# Nanobody variants against a bacterial lipoate--protein ligase

The target is a bacterial lipoate--protein ligase.

Target sequence: MHGEYKVPGGKLVVVDLDVQNGKLANVRLSGDFFLEPPDALDLINQALEGLPADADEARLARAVQDGLPAEAELFGFTPQAVAVTIRRALA

Starting nanobody (VHH), numbered sequentially along the chain: EVQLVESGGGLVQPGGSLTLSCAASGFTISTYNMAWYRQAPGKKRELVAYIFTDGDTFYMKSVKGRFTISRDNAKNSVYLQMNSLRAEDTAVYYCAAKELRTNVYYWGQGTLVTVSS

Predicted structure:
């Protein structure tokens, strides 16, 4: 499954994922945004792994936010933008 | 074979300037976000400057206003102009390329910059 979201005033967010047993699986976030440190991307993917495929945007955004280290820097997207992209991939 | 080769490092006095160059081969940088990272002895590698495919830039706070990242897609090269250098800028500087669709990073071997009296 594939989702894309061009954040207004921001960058492109892309997600590829599967659904296994009603849960998110093999989540891969990408796009033309900035995220520092680079390994924080893996932390986002891990935070989303296993969440219910019917989770709303608020739950998805919270999981992304909670998975990020305190020092993470985001440019061109937000945890909410990731949640929107995931809901688009599942639509 | 993907390669990034940095050059231009050396010894410079505080307040001095250097230009670092990064030549890419085995791929074209036009579809890559490019960056300079640095690593001081005993410290983690940290971002210095980032340049998007569209030319937008991002700088770490301590170098903003002193360093300038640029790209020349025709020469397949990225540059870091470093002005007003300080002792804390001493590090090995690494060029990096991020592929947008895969998030794969490619890294150079590094070039040493020493800022000392």
């Amino acid at each position: 499954m594939h989702g894309e979201y061009k954040v207004p005033g921001g960058k492109l967010v892309v997600v590829d994922l599967d659904v296994q047993n009603g849960k998110l699986a093999n989540v891969r976030l990408s796009g033309d945004f900035f995220l520092e440190p680079p390994d924080a991307l893996d932390l986002i993917n891990q935070a989303l792994e296993g969440l219910p495929a019917d989770a709303d945007e608020a739950r998805l955004a919270r999981a992304v936010q909670d998975g990020l280290p305190a020092e993470a820097e985001l440019f061109g997207f937000t945890p909410q933008a990731v949640a929107v992209t995931i809901r688009r991939a599942l639509a | 074979e993907v390669q990034l080769v940095e050059s231009g490092g050396g010894l410079v006095q505080p307040g001095g300037s250097l230009t670092l160059s990064c030549a890419a081969s085995g791929f074209t940088i036009s579809t890559y976000n490019m960056a300079w990272y640095r690593q001081a002895p005993g410290k983690k590698r940290e971002l210095v400057a980032y340049i998007f495919t569209d030319g937008d830039t991002f700088y770490m706070k301590s170098v903003k206003g002193r360093f300038t990242i640029s790209r020349d897609n025709a020469k397949n090269s990225v540059y870091l102009q470093m002005n007003s250098l300080r002792a804390e800028d001493t590090a090995v500087y690494y060029c990096a390329a991020k592929e947008l669709r895969t998030n794969v990073y490619y890294w150079g071997q590094g070039t040493l910059v020493t800022v000392s009296s």

All structures and binding effects described here are computational predictions that only experiments could confirm.

Step 1. The starting nanobody, as the first working design, receives D54M+Y105N. In CDR2, D54 forms a salt bridge with target K11, while Y105 in CDR3 rests against target P38. The pair is computed to be unfavorable and is dropped. The variant cannot be placed reliably on the target. Losing either the charge pair or the ring's nonpolar contact with proline could be responsible.

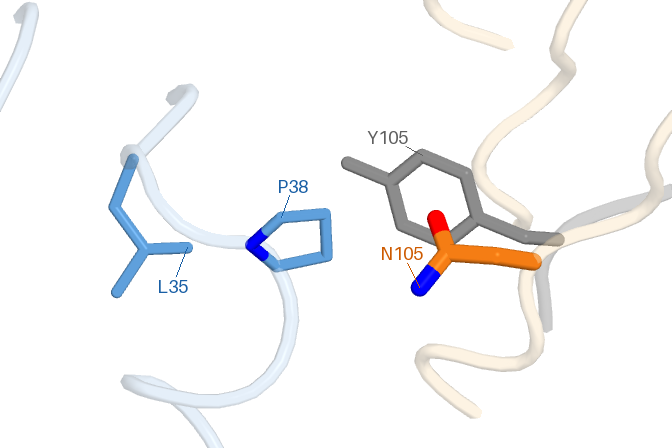
Y105N near target L35 and P38, with the old side chain in gray, the new one in orange and target residues in blue. The close-ups each come from a single predicted structure, whose polar contacts are dashed; only those that persist from model to model count as bonds in the text.

Step 2. N33L+R101Y changes a CDR1 residue that grazes target D32 and F33 and a CDR3 residue that just reaches target S30. The result is predicted to be neutral, so the working design stands. L33 sits against target D32, F33 and F34, and Y101 meets target V14, with backbone hydrogen bonding to target R28 and S30. Framework L47 loses target F34 as A35 gains it. The contacts do not explain why the fuller packing brings no benefit.

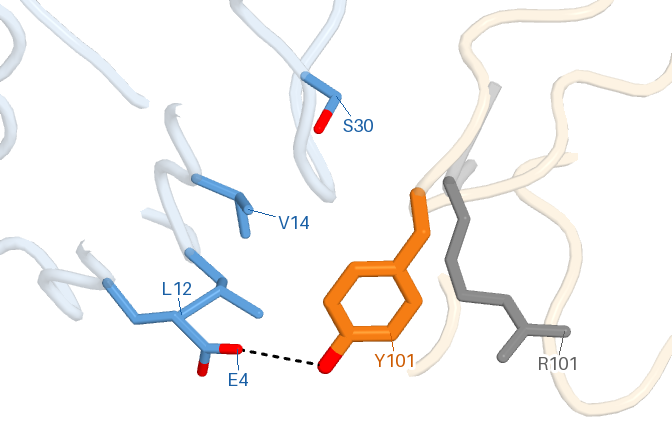
R101Y with target E4, L12, V14 and S30.

Step 3. N33E+Y50M replaces the lightly engaged N33 and a CDR2 tyrosine lying against target F34. The modelled interaction is about the same, and neither replacement is kept. M50 reaches both target F34 and F75, while E33 touches target F34 and brings its negative charge close to target D32. Better hydrophobic contact may be offset by that repulsion.

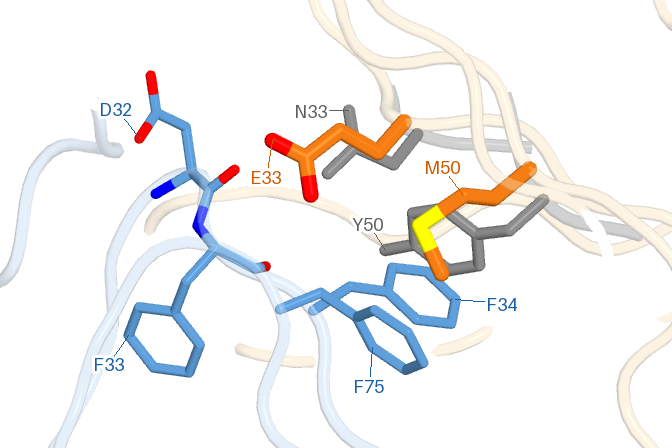
N33E+Y50M beside target D32, F33, F34 and F75.

Step 4. N33R+L100Y alters two neighbors of target D32, which N33 brushes and L100 of CDR3 packs against. The combination is predicted to be deleterious and is set aside. No dependable model of the complex emerges. Arginine could in principle pair with the aspartate, but two larger side chains may crowd this target loop.

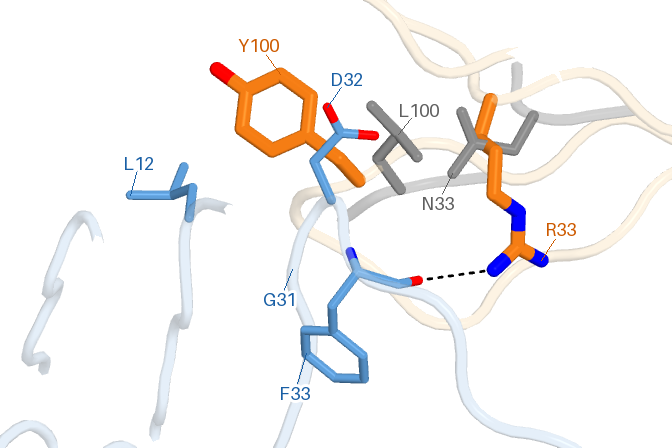
N33R+L100Y with target L12, G31, D32 and F33.

Step 5. Y50E+D54Y exchanges the ring on target F34 and one of the two aspartates paired with target K11. The modelled interaction gets much weaker, and the working design is unchanged. The binding geometry is uncertain, but a charge facing a phenylalanine and the loss of a salt bridge are both plausible costs.

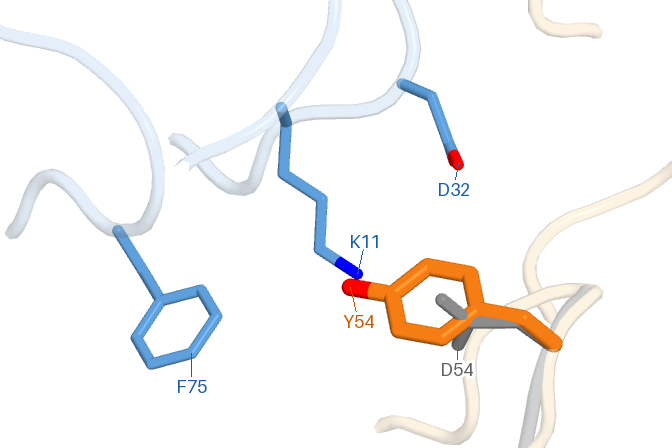
D54Y near target K11, D32 and F75, with the variant overlaid on the earlier design's pose.

Step 6. F52R+F58H replaces two CDR2 rings. F52 touches target K11, D32, F33, F34 and F75, and F58 lies on target F34. The change is computed to be unfavorable and is discarded. Without a well-defined complex the reason is tentative: both new residues are more polar than this aromatic patch seems to prefer, and arginine may repel target K11.

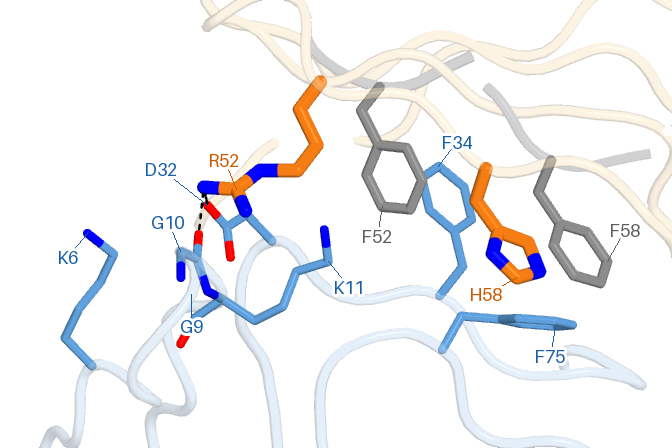
F52R+F58H among target residues including K11, D32, F34 and F75.

Step 7. N33E+D54Q adds an acid where N33 skims target D32 and F33, and removes one that pairs with target K11. The modelled interaction gets weaker, and the pair is not retained. The new contacts cannot be assigned. Since N33E is tolerated in step 3, the lost salt bridge is a likely cause, although Y50M may mask a cost of glutamate there.

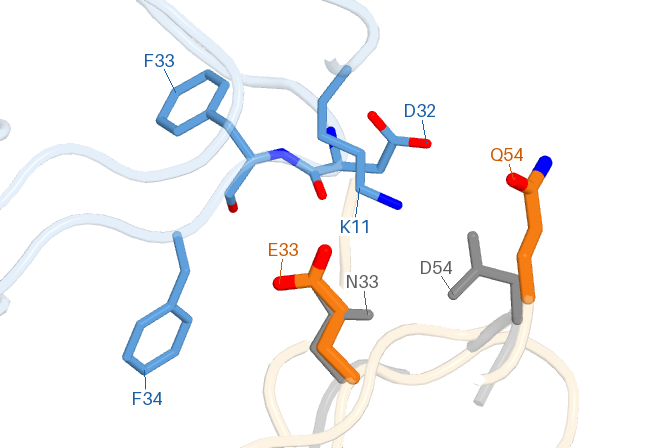
N33E+D54Q next to target K11, D32, F33 and F34.

Step 8. The replacements are N33M+Y50F+E99K. N33 lightly touches target D32 and F33, Y50 rests on target F34, and E99 in CDR3 has no persistent partner on the target. The set is predicted to be beneficial and becomes the working design. M33 packs against target F33 and F34, F50 spans target F34 and F75, and K99 remains unengaged. R101 gains a main-chain hydrogen bond with target G31, while K98 loses its bond to the backbone of target F33. More nonpolar cover for the phenylalanines may help, but no single replacement can be credited.

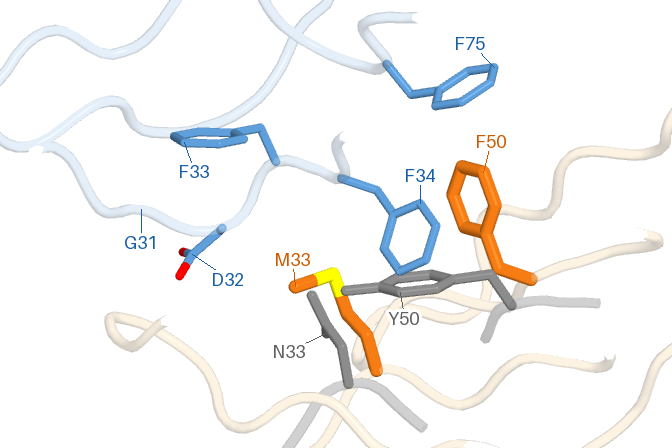
N33M+Y50F with target G31, D32, F33, F34 and F75.

Step 9. M33K+D56E+N103F involves all three CDRs. M33 contacts target F33 and F34, D56 forms a salt bridge with target K11, and N103 leans on target L41 in a helix. The trio is computed to be unfavorable and is left out. Its placement on the target is unresolved. Lysine beside aromatic rings, a longer acid at the salt bridge or extra bulk against the helix could each interfere.

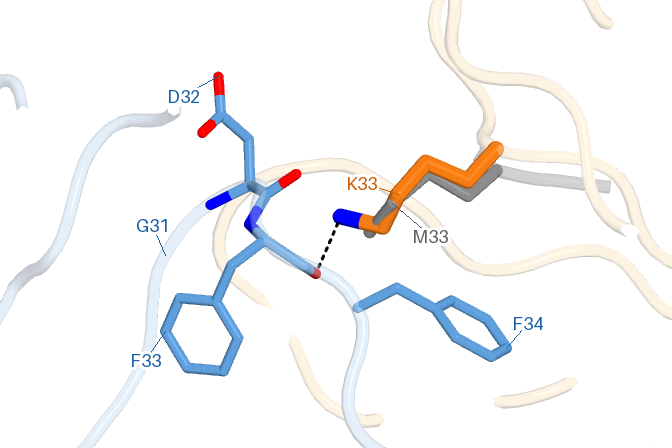
M33K alongside target G31, D32, F33 and F34.

Step 10. M33H+R101E replaces the methionine on target F33 and F34 and an arginine that touches target L12 and bonds to target G31 through the main chain. The modelled interaction gets weaker, so the step 8 design stays. H33 trades the packing for a hydrogen bond to the backbone of target D32, and E101 keeps both of the arginine's contacts. Histidine may fit less well, or the reversed charge may be unwelcome near target E4 and D32.

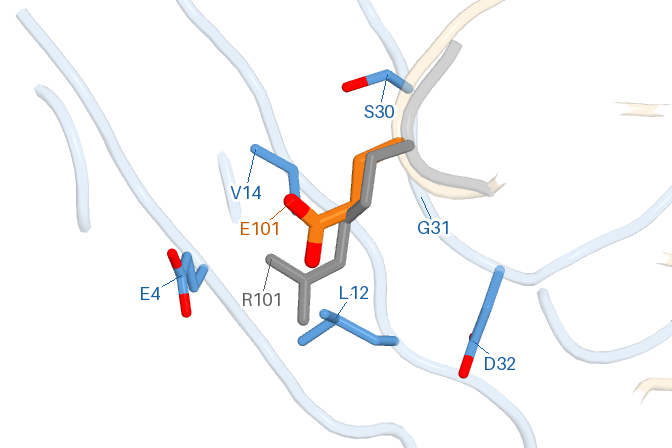
R101E with target E4, L12, V14 and S30 to D32.

Step 11. F50Y+L100Y restores the hydroxyl to the ring touching target F34 and F75 and enlarges the residue against target D32. This is predicted to be deleterious and is not adopted. The model gives no trustworthy binding arrangement. L100Y also appears in step 4, which suggests, without isolating the effect, that a ring fits poorly at position 100.

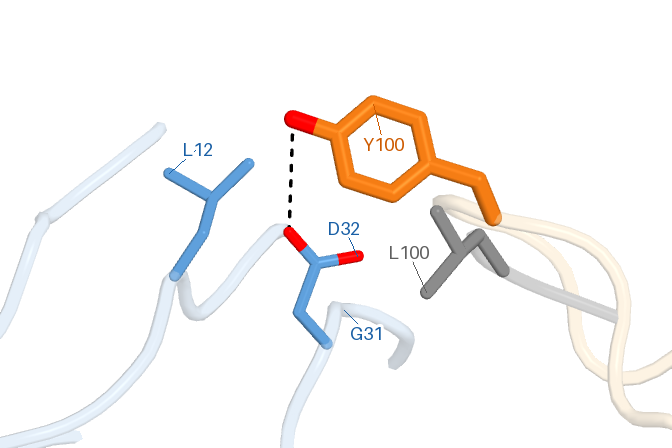
L100Y near target L12, G31 and D32.

Step 12. F52Y+Y105Q modifies the ring set among target K11, F33 and F34 and removes the one on target P38. The pair is computed to be unfavorable, leaving the working design as it is. No reliable contacts can be read from the variant. A hydroxyl may be hard to accommodate at position 52, and an amide at 105, as in step 1, may be a poor partner for proline.

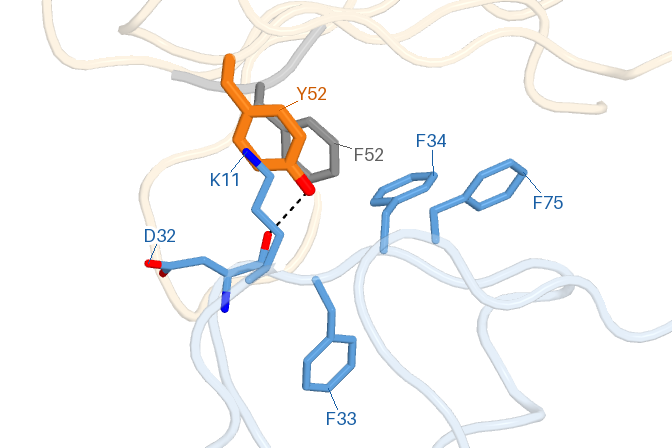
F52Y amid target K11, D32, F33, F34 and F75.

Step 13. M33N+Y105M returns the residue on target F33 and F34 to asparagine and replaces the tyrosine against target P38. The modelled interaction gets stronger, and both replacements enter the working design. N33 hydrogen-bonds to the backbone of target D32, while M105 makes no lasting contact. K98 regains its bond to the backbone of target F33, and R101 and N103 pick up contacts with target S30. The gain may come from better hydrogen bonding along this stretch, and any role of M105 is not evident from its contacts.

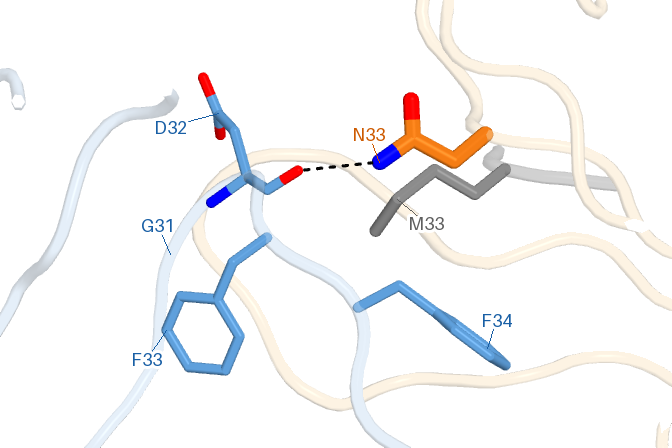
M33N beside target G31, D32, F33 and F34.

Step 14. I29V+F50Y shortens a CDR1 residue with no regular target contact and adds a hydroxyl to the ring on target F34. The effect is predicted to be neutral, and the step 13 design is retained. V29 stays unengaged and Y50 keeps target F34. F58 gains target F34 and E73, whereas framework Y37 loses target F34 and R101 loses its bond with target G31. These shifts may cancel, and tyrosine appears tolerable at position 50.

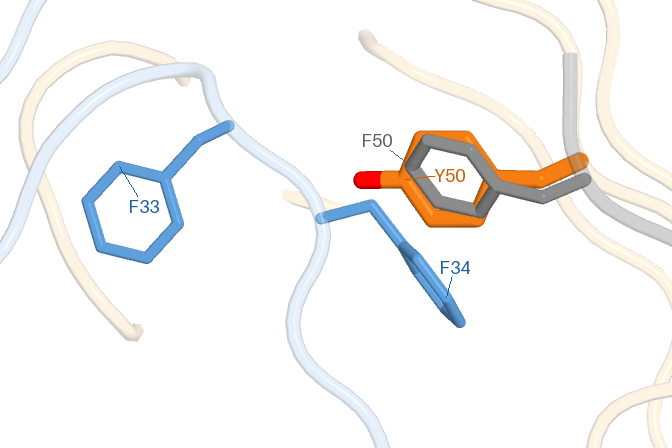
F50Y with target F33 and F34.

Step 15. N33S+L100I changes the asparagine bonded to the backbone of target D32 and the leucine resting on that same residue. The result is computed to be unfavorable and is not carried forward. S33 hydrogen-bonds to target D32 and touches target F34, and I100 adds a main-chain bond with target G31. However, Y37, L47 and F52 all lose target F34, which may outweigh the new bonds.

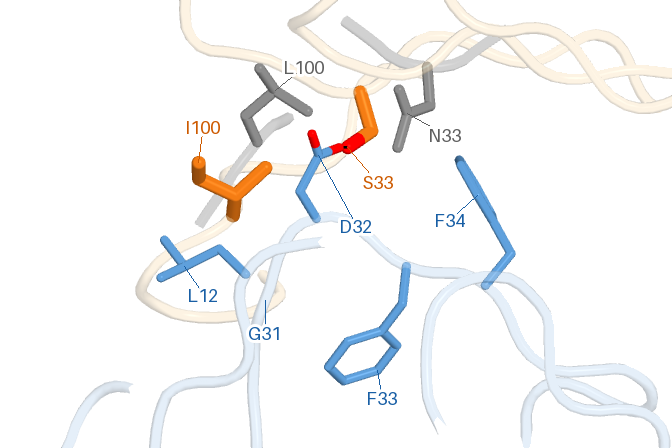
N33S+L100I near target L12 and G31 to F34.

Step 16. F50Y+F52Y+R101Y introduces three tyrosines. F50 touches target F34, and F52 touches target K11, F33, F34 and F75. R101 now forms a salt bridge with target E4, lies on target L12 and makes backbone hydrogen bonds along target S30 to D32. The set is predicted to be strongly deleterious and is rejected. No credible complex is obtained. F50Y and R101Y each occur in a neutral variant, so suspicion falls on F52Y, though R101 has more to lose than in step 2.

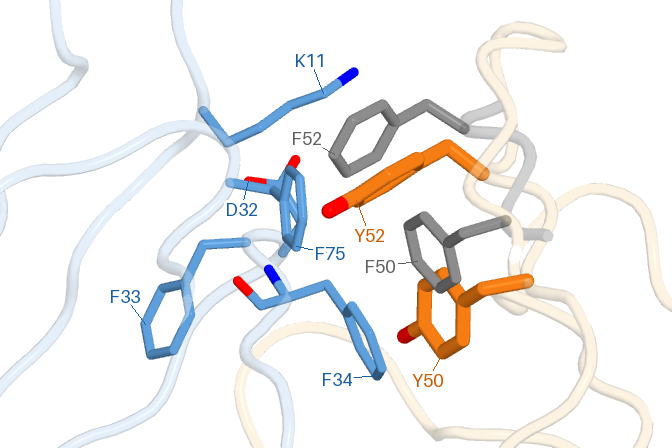
F50Y+F52Y with target K11, D32, F33, F34 and F75.

Step 17. L100P+R101Y+T102L rewrites the middle of CDR3. L100 rests on target D32, R101 engages target E4, L12 and S30 to D32, and T102 grazes target S30 and G31. The modelled interaction gets weaker, and the working design stands. P100 still touches target D32 and Y101 keeps the main-chain bond with target G31, but the salt bridge is gone. N33 and K98 also lose bonds to the target backbone, so the altered loop may seat less well.

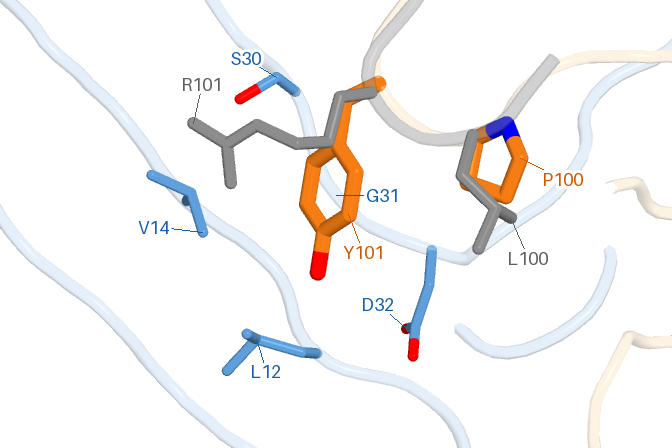
L100P+R101Y near target L12, V14 and S30 to D32, with the old binder overlaid on the new pose.

Step 18. F52M+F58L+L100F removes two rings and adds another. F52 contacts target K11, F33, F34 and F75, F58 lies on target F75, and L100 meets target D32. The combination is computed to be highly unfavorable and is dropped. How the variant would sit is unclear. Aliphatic side chains may not reproduce the packing of the two CDR2 rings, and F100 may crowd the target loop, as suspected for Y100.

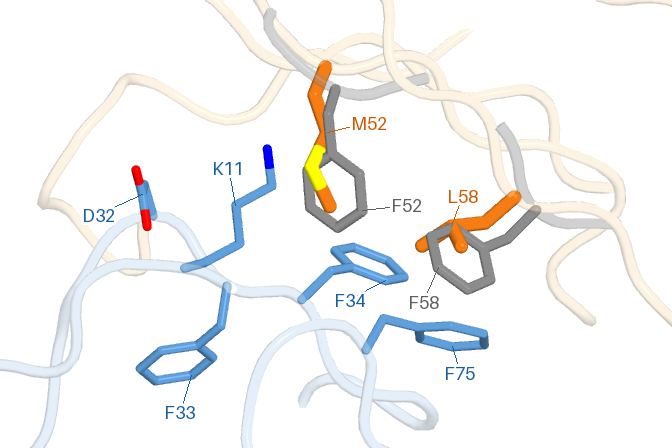
F52M+F58L beside target K11, D32, F33, F34 and F75.

Step 19. F50L+L100N replaces the ring on target F34 and the leucine against target D32. The modelled interaction gets much stronger, and this variant becomes the working design. L50 contacts both target F34 and F75, and N100 hydrogen-bonds to target D32 while staying packed against it. M105 gains target F34, as R101 and N103 give up contacts with target S30. An amide likely suits the aspartate better than a hydrocarbon does, and L50 may fit more easily between the target rings, but the two effects are not separated.

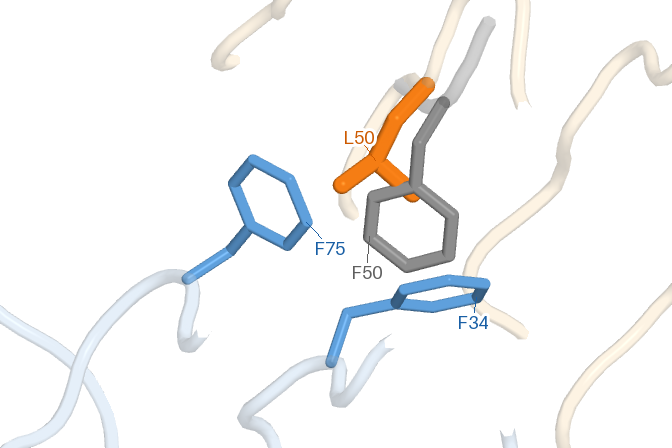
F50L with target F34 and F75.

The best design overall comes from step 19 and differs from the start by Y50L+E99K+L100N+Y105M. Its interface is modelled with confidence, and its predicted interaction is much stronger than that of the starting nanobody.

Final sequence: EVQLVESGGGLVQPGGSLTLSCAASGFTISTYNMAWYRQAPGKKRELVALIFTDGDTFYMKSVKGRFTISRDNAKNSVYLQMNSLRAEDTAVYYCAAKKNRTNVMYWGQGTLVTVSS

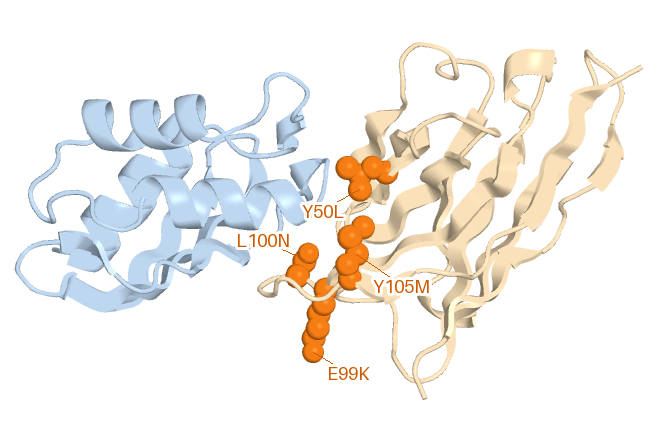
The final complex, with the target in pale blue, the nanobody in pale orange and side chains that differ from the start as orange spheres.

The predictions favor a binder that covers target F34 and F75 with nonpolar side chains. Binder Y37, L47, L50, F52, F58 and M105 share this task, with Y37 also hydrogen-bonding to target E36 and M105 reaching target P38. Position 50 accepts several hydrophobic residues, with leucine in the best combination. Phenylalanine is best kept at 52 and 58, as are the aspartates at 54 and 56 that pair with target K11.

Around target G31 to F33, the predictions favor hydrogen bonding from binder N33, K98, N100 and the main chain of R101, whose side chain forms a salt bridge with target D32 in the final model. Features to avoid in the binder are positive charge at 33, an acid at 50 or 101, a hydroxyl on the ring at 52, an aromatic residue at 100 and an amide at 105. Each is seen only alongside other replacements, so these cautions are inferences from combined changes.